The target was a methyltransferase domain-containing protein from Acinetobacter.

Target sequence: MSQIFAELTQDQPHRPILEFALQYVDSSLPRVVIDCGCGAGNEAAFLLKHDYLVYAFDPSEAAQLACQHRFKNHPKFFFSNHIFEDYSYPSASIIVALFSLFFCAPSQIDHVFAKMKHALPQGGILLIQLLGQDDPWLSKQSQTMKGFNRQQIEQLFIEDYEILLNQETRTEHPNAYGKMKFWNFHTLILKKI

Starting binder: GRMYTMEEEMQLGRIKQRIKNLKRLSEEQKEKLLKVTEKLVDKGASVEEVKAGLKEAVEELLK

Structure prediction before any mutation:
């Protein structure tokens, strides 16, 4: 493969925030992770190297094929072709949803949160991202996406979770068409009390 | 095309930015590679399909 192609398409292996979130996981809990909207499996690959059992789901056939190729018959990797709303969440110590919850239907997202919360034991970790209220997607997608502010996030989790991180990102980045777009989202690390 | 996820949007945008910024490519070569990615994005191709098309285009440039 040419060096040019590699330089143009080099992916980061996993999001650094995953390593940060893993620092909060109680070592007594089972090494089981759900990777929600796993895509090509960058987070799953890191987790498998660190001896986690990984339950992954993604509705995309492209993700299914990519993960089948990448992991083949790895004994600790389990893929399901599902959306958030239809997935049956097994018990897990960590649930990861990076850049994926934005597409959960607004009418269903509270049920999805409830399912995720139920799947975690005390001391379990949610590492999730939620769309911010200032993202331009909301002006075009208000019926299919829900934005959140800090107060809404706190009300969702304050009774049963310690909020270890609530970091709001506000940044300019090229979209799929190469045009600069403003991006607004929250990154959350939440520990079940 | 189709609606891309935020992750797909950022990955595809990053690829296009890298094509524009790679000093080893001539402007003609950059234009050719950008057209390949744009056609695939317009059709709603997955990131993996865009990478595959880009691989073919890069290989053609090197022949």
């Amino acid at each position: 493969m040419s060096q040019i192609f590699a330089e143009l398409t080099q992916d980061q292996p996993h999001r650094p925030i995953l390593e940060f979130a893993l620092q909060y996981v109680d070592s007594s809990l089972p090494r089981v992770v759900i990777d929600c909207g796993c895509g090509a499996g960058n987070e799953a690959a890191f987790l498998l190297k660190h001896d986690y059992l990984v339950y992954a789901f993604d509705p995309s056939e492209a993700a299914q094929l990519a993960c089948q190729h990448r992991f083949k018959n790895h004994p600790k990797f389990f893929f399901s072709n599902h959306i958030f709303e239809d997935y049956s969440y097994p018990s897990a110590s960590i649930i990861v949803a990076l850049f994926s919850l934005f597409f959960c239907a607004p009418s269903q997202i509270d049920h999805v949160f409830a399912k995720m919360k139920h799947a975690l034991p005390q001391g379990g970790i949610l590492l999730i991202q939620l769309l911010g209220q200032d993202d331009p997607w909301l002006s075009k997608q208000s019926q299919t996406m829900k934005g959140f502010n800090r107060q809404q996030i706190e009300q969702l989790f304050i009774e049963d979770y310690e909020i270890l991180l609530n970091q709001e990102t506000r940044t300019e980045h090229p979209n799929a068409y190469g045009k600069m777009k403003f991006w607004n989202f929250h990154t959350l690390i939440l520990k079940k009390i | 095309g189709r609606m891309y996820t935020m992750e797909e949007e950022m990955q595809l945008g990053r690829i296009k930015q890298r094509i524009k910024n790679l000093k080893r490519l001539s402007e003609e070569q950059k234009e050719k590679l950008l057209k390949v990615t744009e056609k695939l994005v317009d059709k709603g191709a997955s990131v993996e399909e865009v990478k595959a098309g880009l691989k073919e285009a890069v290989e053609e440039l090197l022949k």

All structures and outcomes here were computed, and none was checked by experiment.

## Trial 1: L62Y

L62Y put a tyrosine near the end of the binder's third helix. The starting design could not be placed reliably on the target, so L62 had no known partners. Predicted binding was essentially unchanged, and the starting design remained the parent, the base for further edits. The variant had no dependable position either, leaving no contacts to interpret.

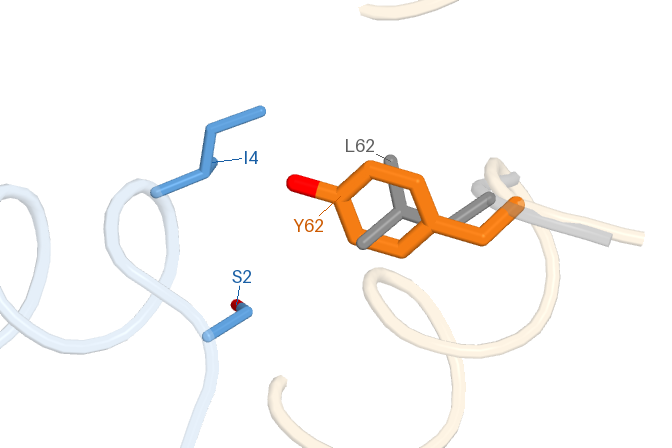
L62Y near target S2 and I4, with the old binder laid onto the new pose, the old side chain in gray, the new one in orange and target residues in blue. Throughout, dashed lines are the polar contacts of just the one model drawn; the text counts only contacts that most of the models share.

## Trial 2: E7D+E9A

E7D+E9A shortened one glutamate in the first helix and reduced another to alanine. Neither had assignable contacts in the parent. In the predictions, this variant looked like a far better binder, and it became the parent.

The binder now had a defined position. Its D7 formed a salt bridge with target R15 and rested against target F99, while its A9 sat against target N175 and A176. Shorter side chains may have let the helix approach closely while keeping one acid to pair with the arginine, though neither edit was tested alone.

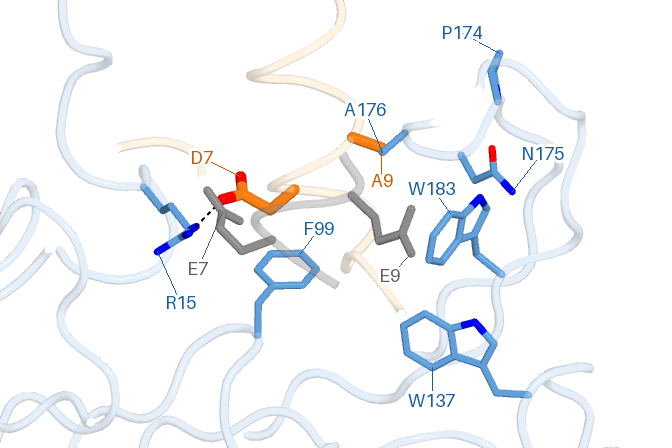
E7D+E9A with target R15, F99, N175 and A176 among the surrounding residues.

## Trial 3: K51D

K51D reversed the charge of a third-helix lysine that touched target T9 and formed a salt bridge with target D11. The variant was expected to roughly equal the parent in binding, and it was not kept.

Binder D51 only grazed target L8 and T9, and the salt bridge was gone. Contacts also shifted along the first helix, where binder Q11 gained a backbone hydrogen bond to target Q12. Either the bridge contributed little or these shifts made up for it.

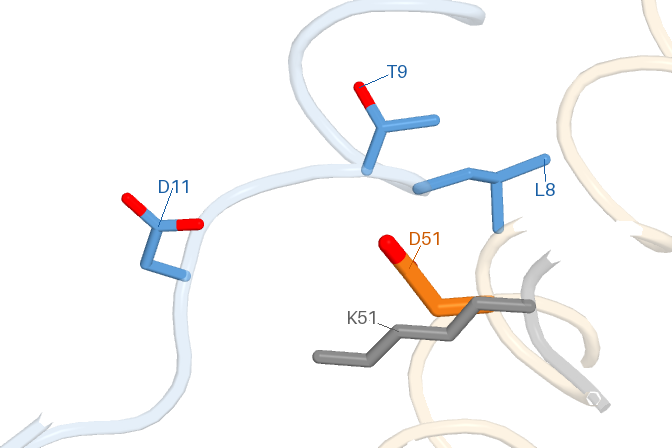
K51D beside target L8, T9 and D11.

## Trial 4: K55W+V58Q

K55W+V58Q changed two third-helix residues: K55, which lay against target F5, and V58, which touched target I4. The predicted strength of binding held about steady, so the parent stayed. Both new side chains met target F5. A large aromatic group might seem a natural partner for phenylalanine, but alongside the more polar glutamine it brought no evident advantage.

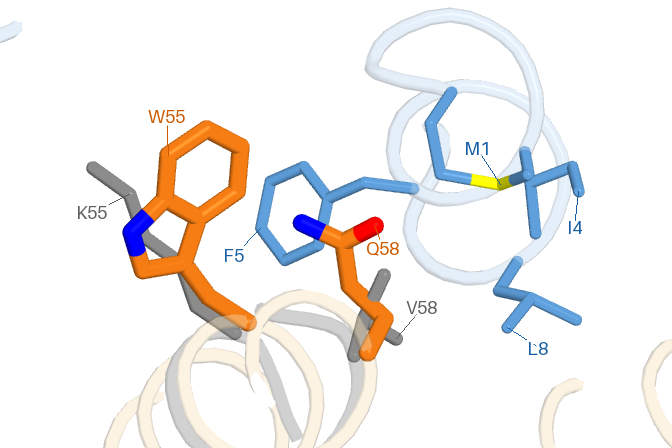
K55W+V58Q with target M1, I4, F5 and L8.

## Trial 5: Q11R+K55E

Q11R+K55E added a positive charge in the first helix, where Q11 had no consistent partner, and reversed the charge of the lysine lying on target F5. Modeling suggested that the binder gained affinity, and both edits were carried forward.

Binder E55 still touched target F5, while binder R11 sat near target R15, a pairing of like charges that would not explain a gain. Elsewhere, binder R18 picked up target Q10, and binder E48 was no longer close to the similarly charged target D11. Easing that repulsion may have helped, although some packing was lost too.

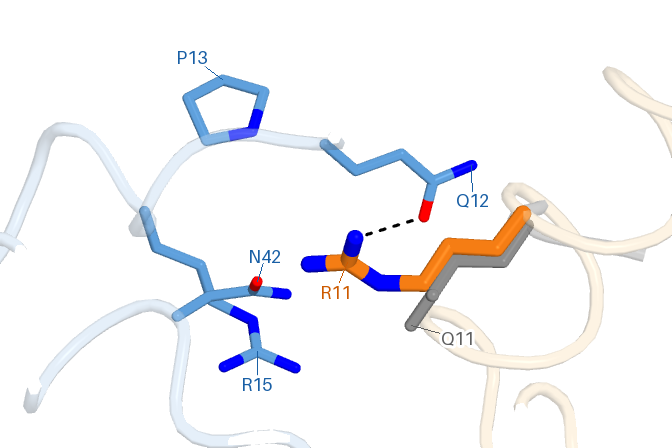
Q11R with target Q12, P13, R15 and N42.

## Trial 6: G1Q

G1Q gave a side chain to the binder's first residue, which only brushed target Y177. There was no appreciable change in predicted binding, and the edit was dropped. The glutamine settled against that tyrosine, while binder R18 lost target Q10. A contact at a presumably mobile chain end may be worth little.

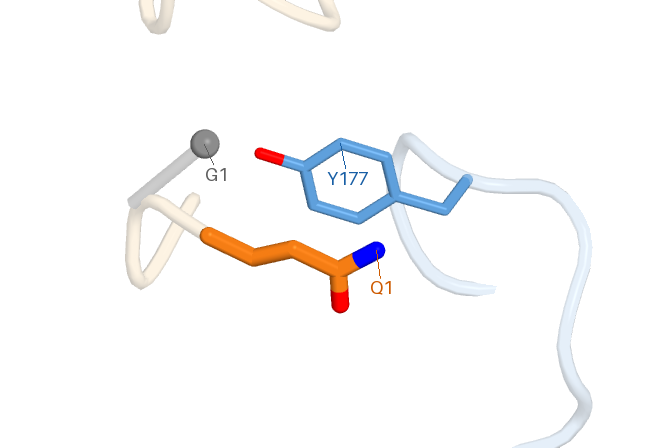
G1Q beside target Y177.

## Trial 7: M10F+R11E

M10F+R11E altered neighbors in the first helix: M10, which leaned on target H173, and R11, which lay near target R15. The modeled variant looked like a worse binder than the parent and was set aside.

Binder F10 still reached target H173, and binder E11 made only glancing contact with target Q12. Binder M6, however, lost target T171 and H173, and binder R18 lost target Q10. The rigid ring may have displaced the nearby methionine, or an acid may suit position 11 poorly despite the neighboring target arginine.

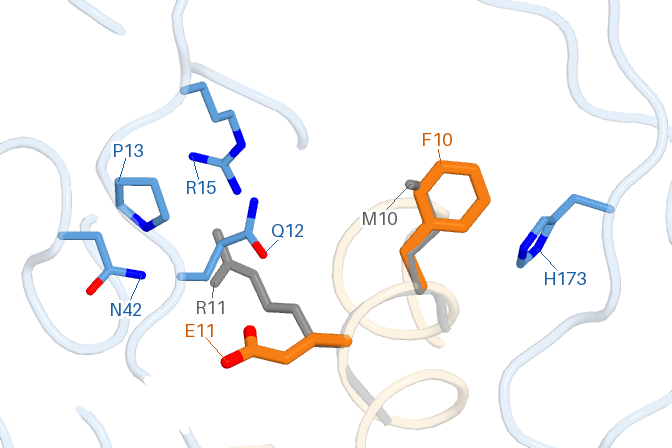
M10F+R11E with target Q12, P13, R15, N42 and H173.

## Trial 8: T5V+L54F

T5V+L54F removed the hydroxyl from T5, a loop residue nestled against target F99 and F103, and enlarged L54, which skimmed target F5 and T9 from the third helix. The variant was expected to fall far short of the parent in binding, and it was discarded.

It could no longer be placed with confidence. Valine is about the size of threonine, so the hydroxyl may have mattered, but the phenylalanine could equally have crowded the interface.

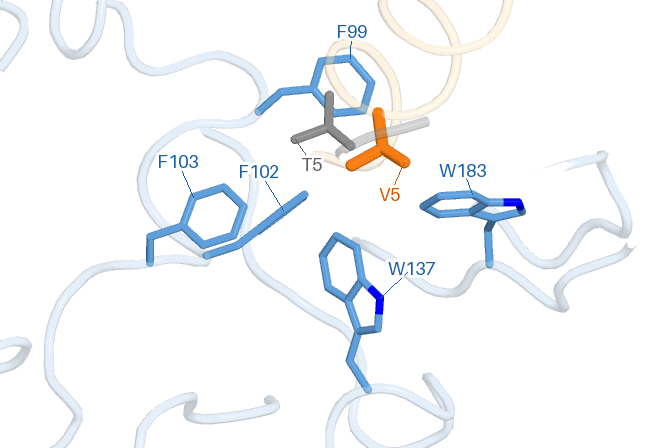
T5V, with the variant laid onto the earlier design's pose, near target F99, F102, F103, W137 and W183.

## Trial 9: E38D+E55K

E38D+E55K shortened a second-helix acid that had no regular target contact and restored lysine at position 55, against target F5. Computed binding strength stayed about level, and the parent was retained.

Binder D38 found no partner, binder K55 kept the contact with target F5, and binder K16 lost a hydrogen bond to the backbone of target A176. Position 55 seemed indifferent to charge. That hinted that Q11R had mattered more in trial 5, although the accompanying E38D prevented a clean comparison.

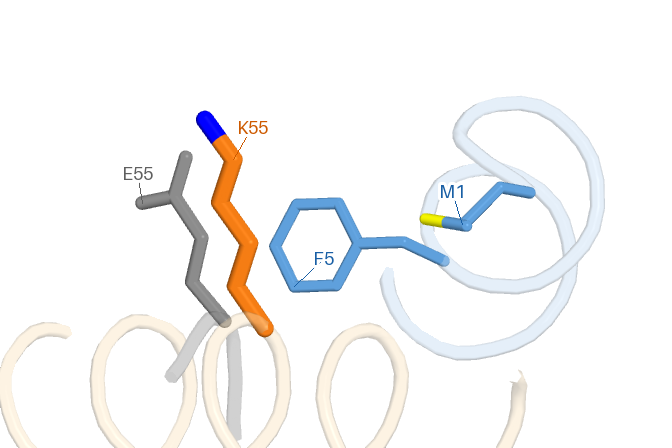
E55K with target M1 and F5.

## Trial 10: T5Y

T5Y placed a large aromatic side chain where the binder's threonine met target F99 and F103. Modeling suggested a large loss of affinity, and the edit was rejected.

The tyrosine actually touched more of the target, reaching F99, S100, F102 and F103 and hydrogen bonding to the S100 backbone, while binder R18 lost target Q10. These contacts did not explain so large a drop. Perhaps fitting the ring strained a site better suited to a small residue.

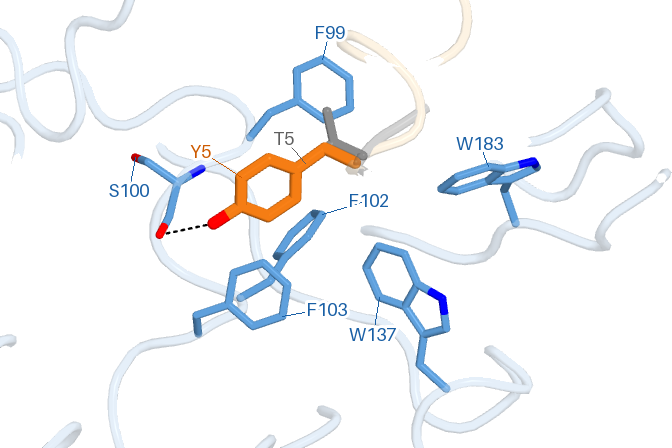
T5Y among target F99, S100, F102, F103, W137 and W183.

## Trial 11: A9F+R14Q

A9F+R14Q enlarged the first-helix alanine lying against target N175 and A176 and neutralized R14, which had no persistent contact in the parent. Predicted binding decreased sharply, so neither edit was kept.

No reliable arrangement of the complex emerged. A plausible reading is that position 9 had little room, since the designs with glutamate or phenylalanine there all lacked a settled position. Still, position 9 was never edited alone, and the lost arginine could have contributed.

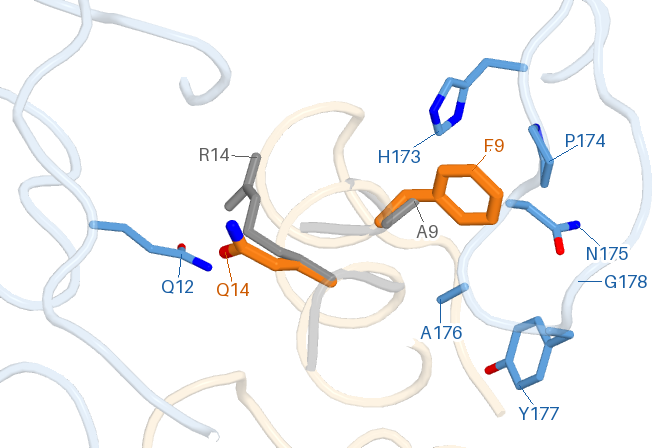
A9F+R14Q, with the variant laid onto the earlier design's pose, near target Q12 and H173 through G178.

## Trial 12: L25I

L25I moved the branch point of a loop leucine that rested on target I4. The modeled variant looked neither better nor worse than the parent, which stayed in place. The isoleucine only just reached target I4, and binder E49 lost target A62, suggesting that neither contact had to be snug.

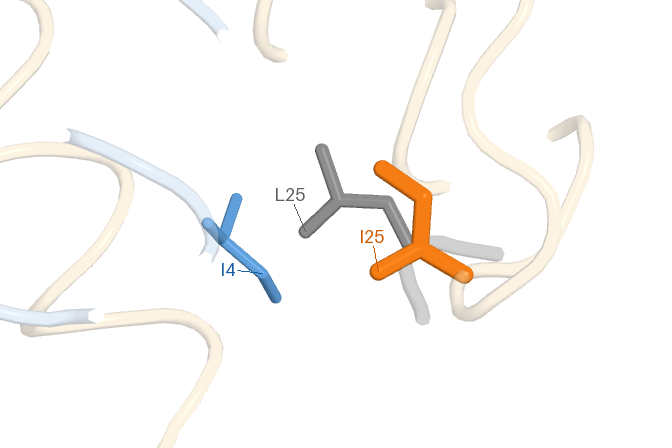
L25I beside target I4.

## Trial 13: R24K+K51R

R24K+K51R exchanged one basic residue for another at two sites. Binder R24, in a loop, formed a salt bridge with target E7, and binder K51 touched target F5 and T9. The variant was expected to bind about as well as the parent and was not adopted.

Binder K24 preserved its bridge, while binder R51 paired with target D11 and hydrogen bonded to the backbone of target T9. Extra polar contacts can gain little when they replace interactions with water, which would also fit the tolerance of K51D.

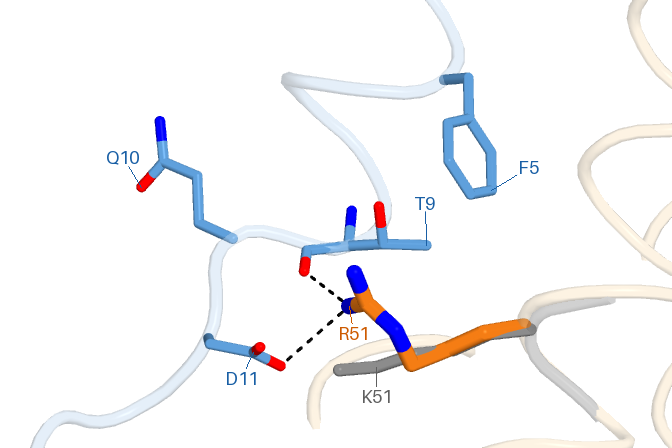
K51R with target F5, T9, Q10 and D11.

## Trial 14: M6D+L25V

M6D+L25V put an acid in place of the first-helix methionine that fitted against target T171, H173, W183 and F185, and trimmed the leucine on target I4. The predicted strength of binding shrank drastically, and the parent was kept.

The variant had no trustworthy placement. M6D was the likelier cause, because burying a short, charged side chain against aromatic rings is costly, although a role for L25V could not be excluded.

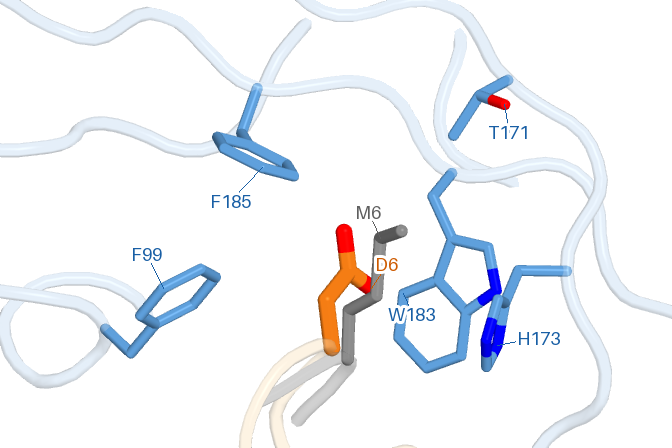
M6D, with the variant laid onto the earlier design's pose, near target F99, T171, H173, W183 and F185.

## Trial 15: L22H

L22H introduced a polar ring at a loop position where leucine touched target L8. Modeling suggested that affinity rose, and the variant became the parent.

The histidine kept target L8, added target I4 and formed a hydrogen bond to target E7, though binder R18 lost target Q10. It probably suited this part of the target helix because it could both lie against hydrophobic residues and engage the acid beside them.

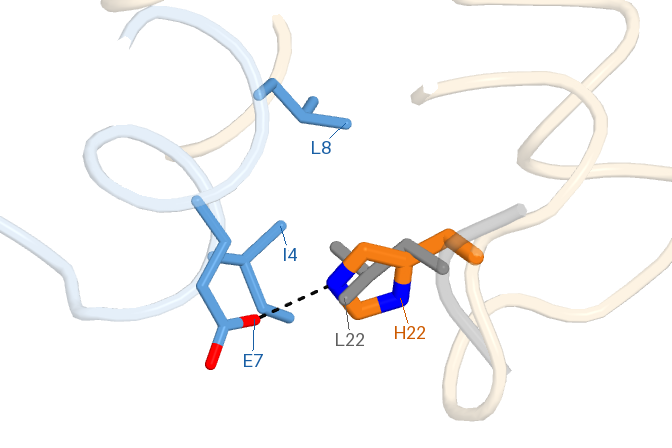
L22H with target I4, E7 and L8.

## Trial 16: K23P+L61V

K23P+L61V changed a loop lysine and a third-helix leucine, neither in steady contact with the target. Predicted binding increased, and both edits were kept.

Neither new residue gained a lasting partner, so the contacts offered no explanation. Proline restricts the backbone and may have steadied the loop carrying binder H22 and R24, but its effect could not be separated from that of L61V.

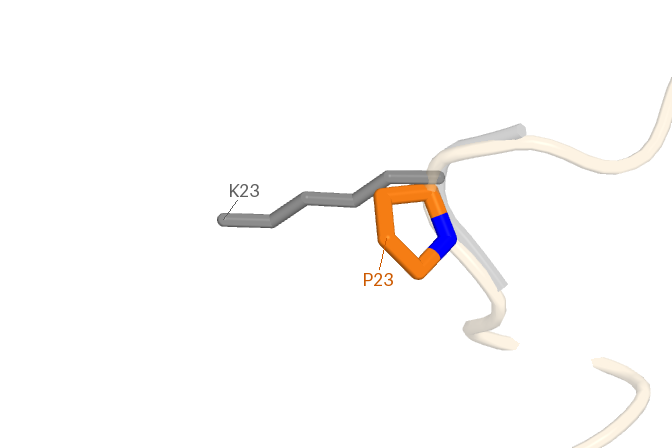
K23P, with no target residue close enough to be drawn.

## The resulting design

The best design came from trial 16 and carried E7D+E9A+Q11R+L22H+K23P+K55E+L61V. It was predicted to bind far better than the start, with a confidently modeled interface.

Final binder: GRMYTMDEAMRLGRIKQRIKNHPRLSEEQKEKLLKVTEKLVDKGASVEEVKAGLEEAVEEVLK

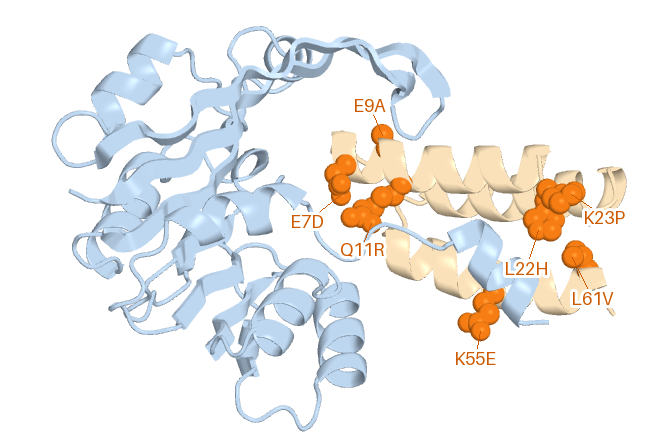
The whole final complex, with the target in pale blue, the binder in pale orange and side chains that differ from the start as orange spheres.

## What the target wanted

The predictions favored a close fit around the start of the binder's first helix: threonine at 5 against target F99 and F103, methionine at 6 against target W183 and F185, aspartate at 7 paired with target R15, and alanine at 9 against target N175 and A176. Methionine at 10 and arginine at 11 were preferred as a pair, and in the final model binder R11, R14 and K51 all formed salt bridges with target D11.

Along the target's N-terminal helix, the predictions favored histidine at binder position 22, combining packing with a hydrogen bond. A basic residue at 24 paired with target E7, while hydrophobic binder residues 19, 25, 54, 58 and 62 covered target I4, F5 and L8. Proline at 23 and valine at 61 helped together, and binder positions 51 and 55 tolerated either charge.

The predictions argued most strongly against bulk at binder position 5. On the less certain evidence of paired edits, they also disfavored a charge at 6, a large ring at 9, and valine at 5 combined with phenylalanine at 54.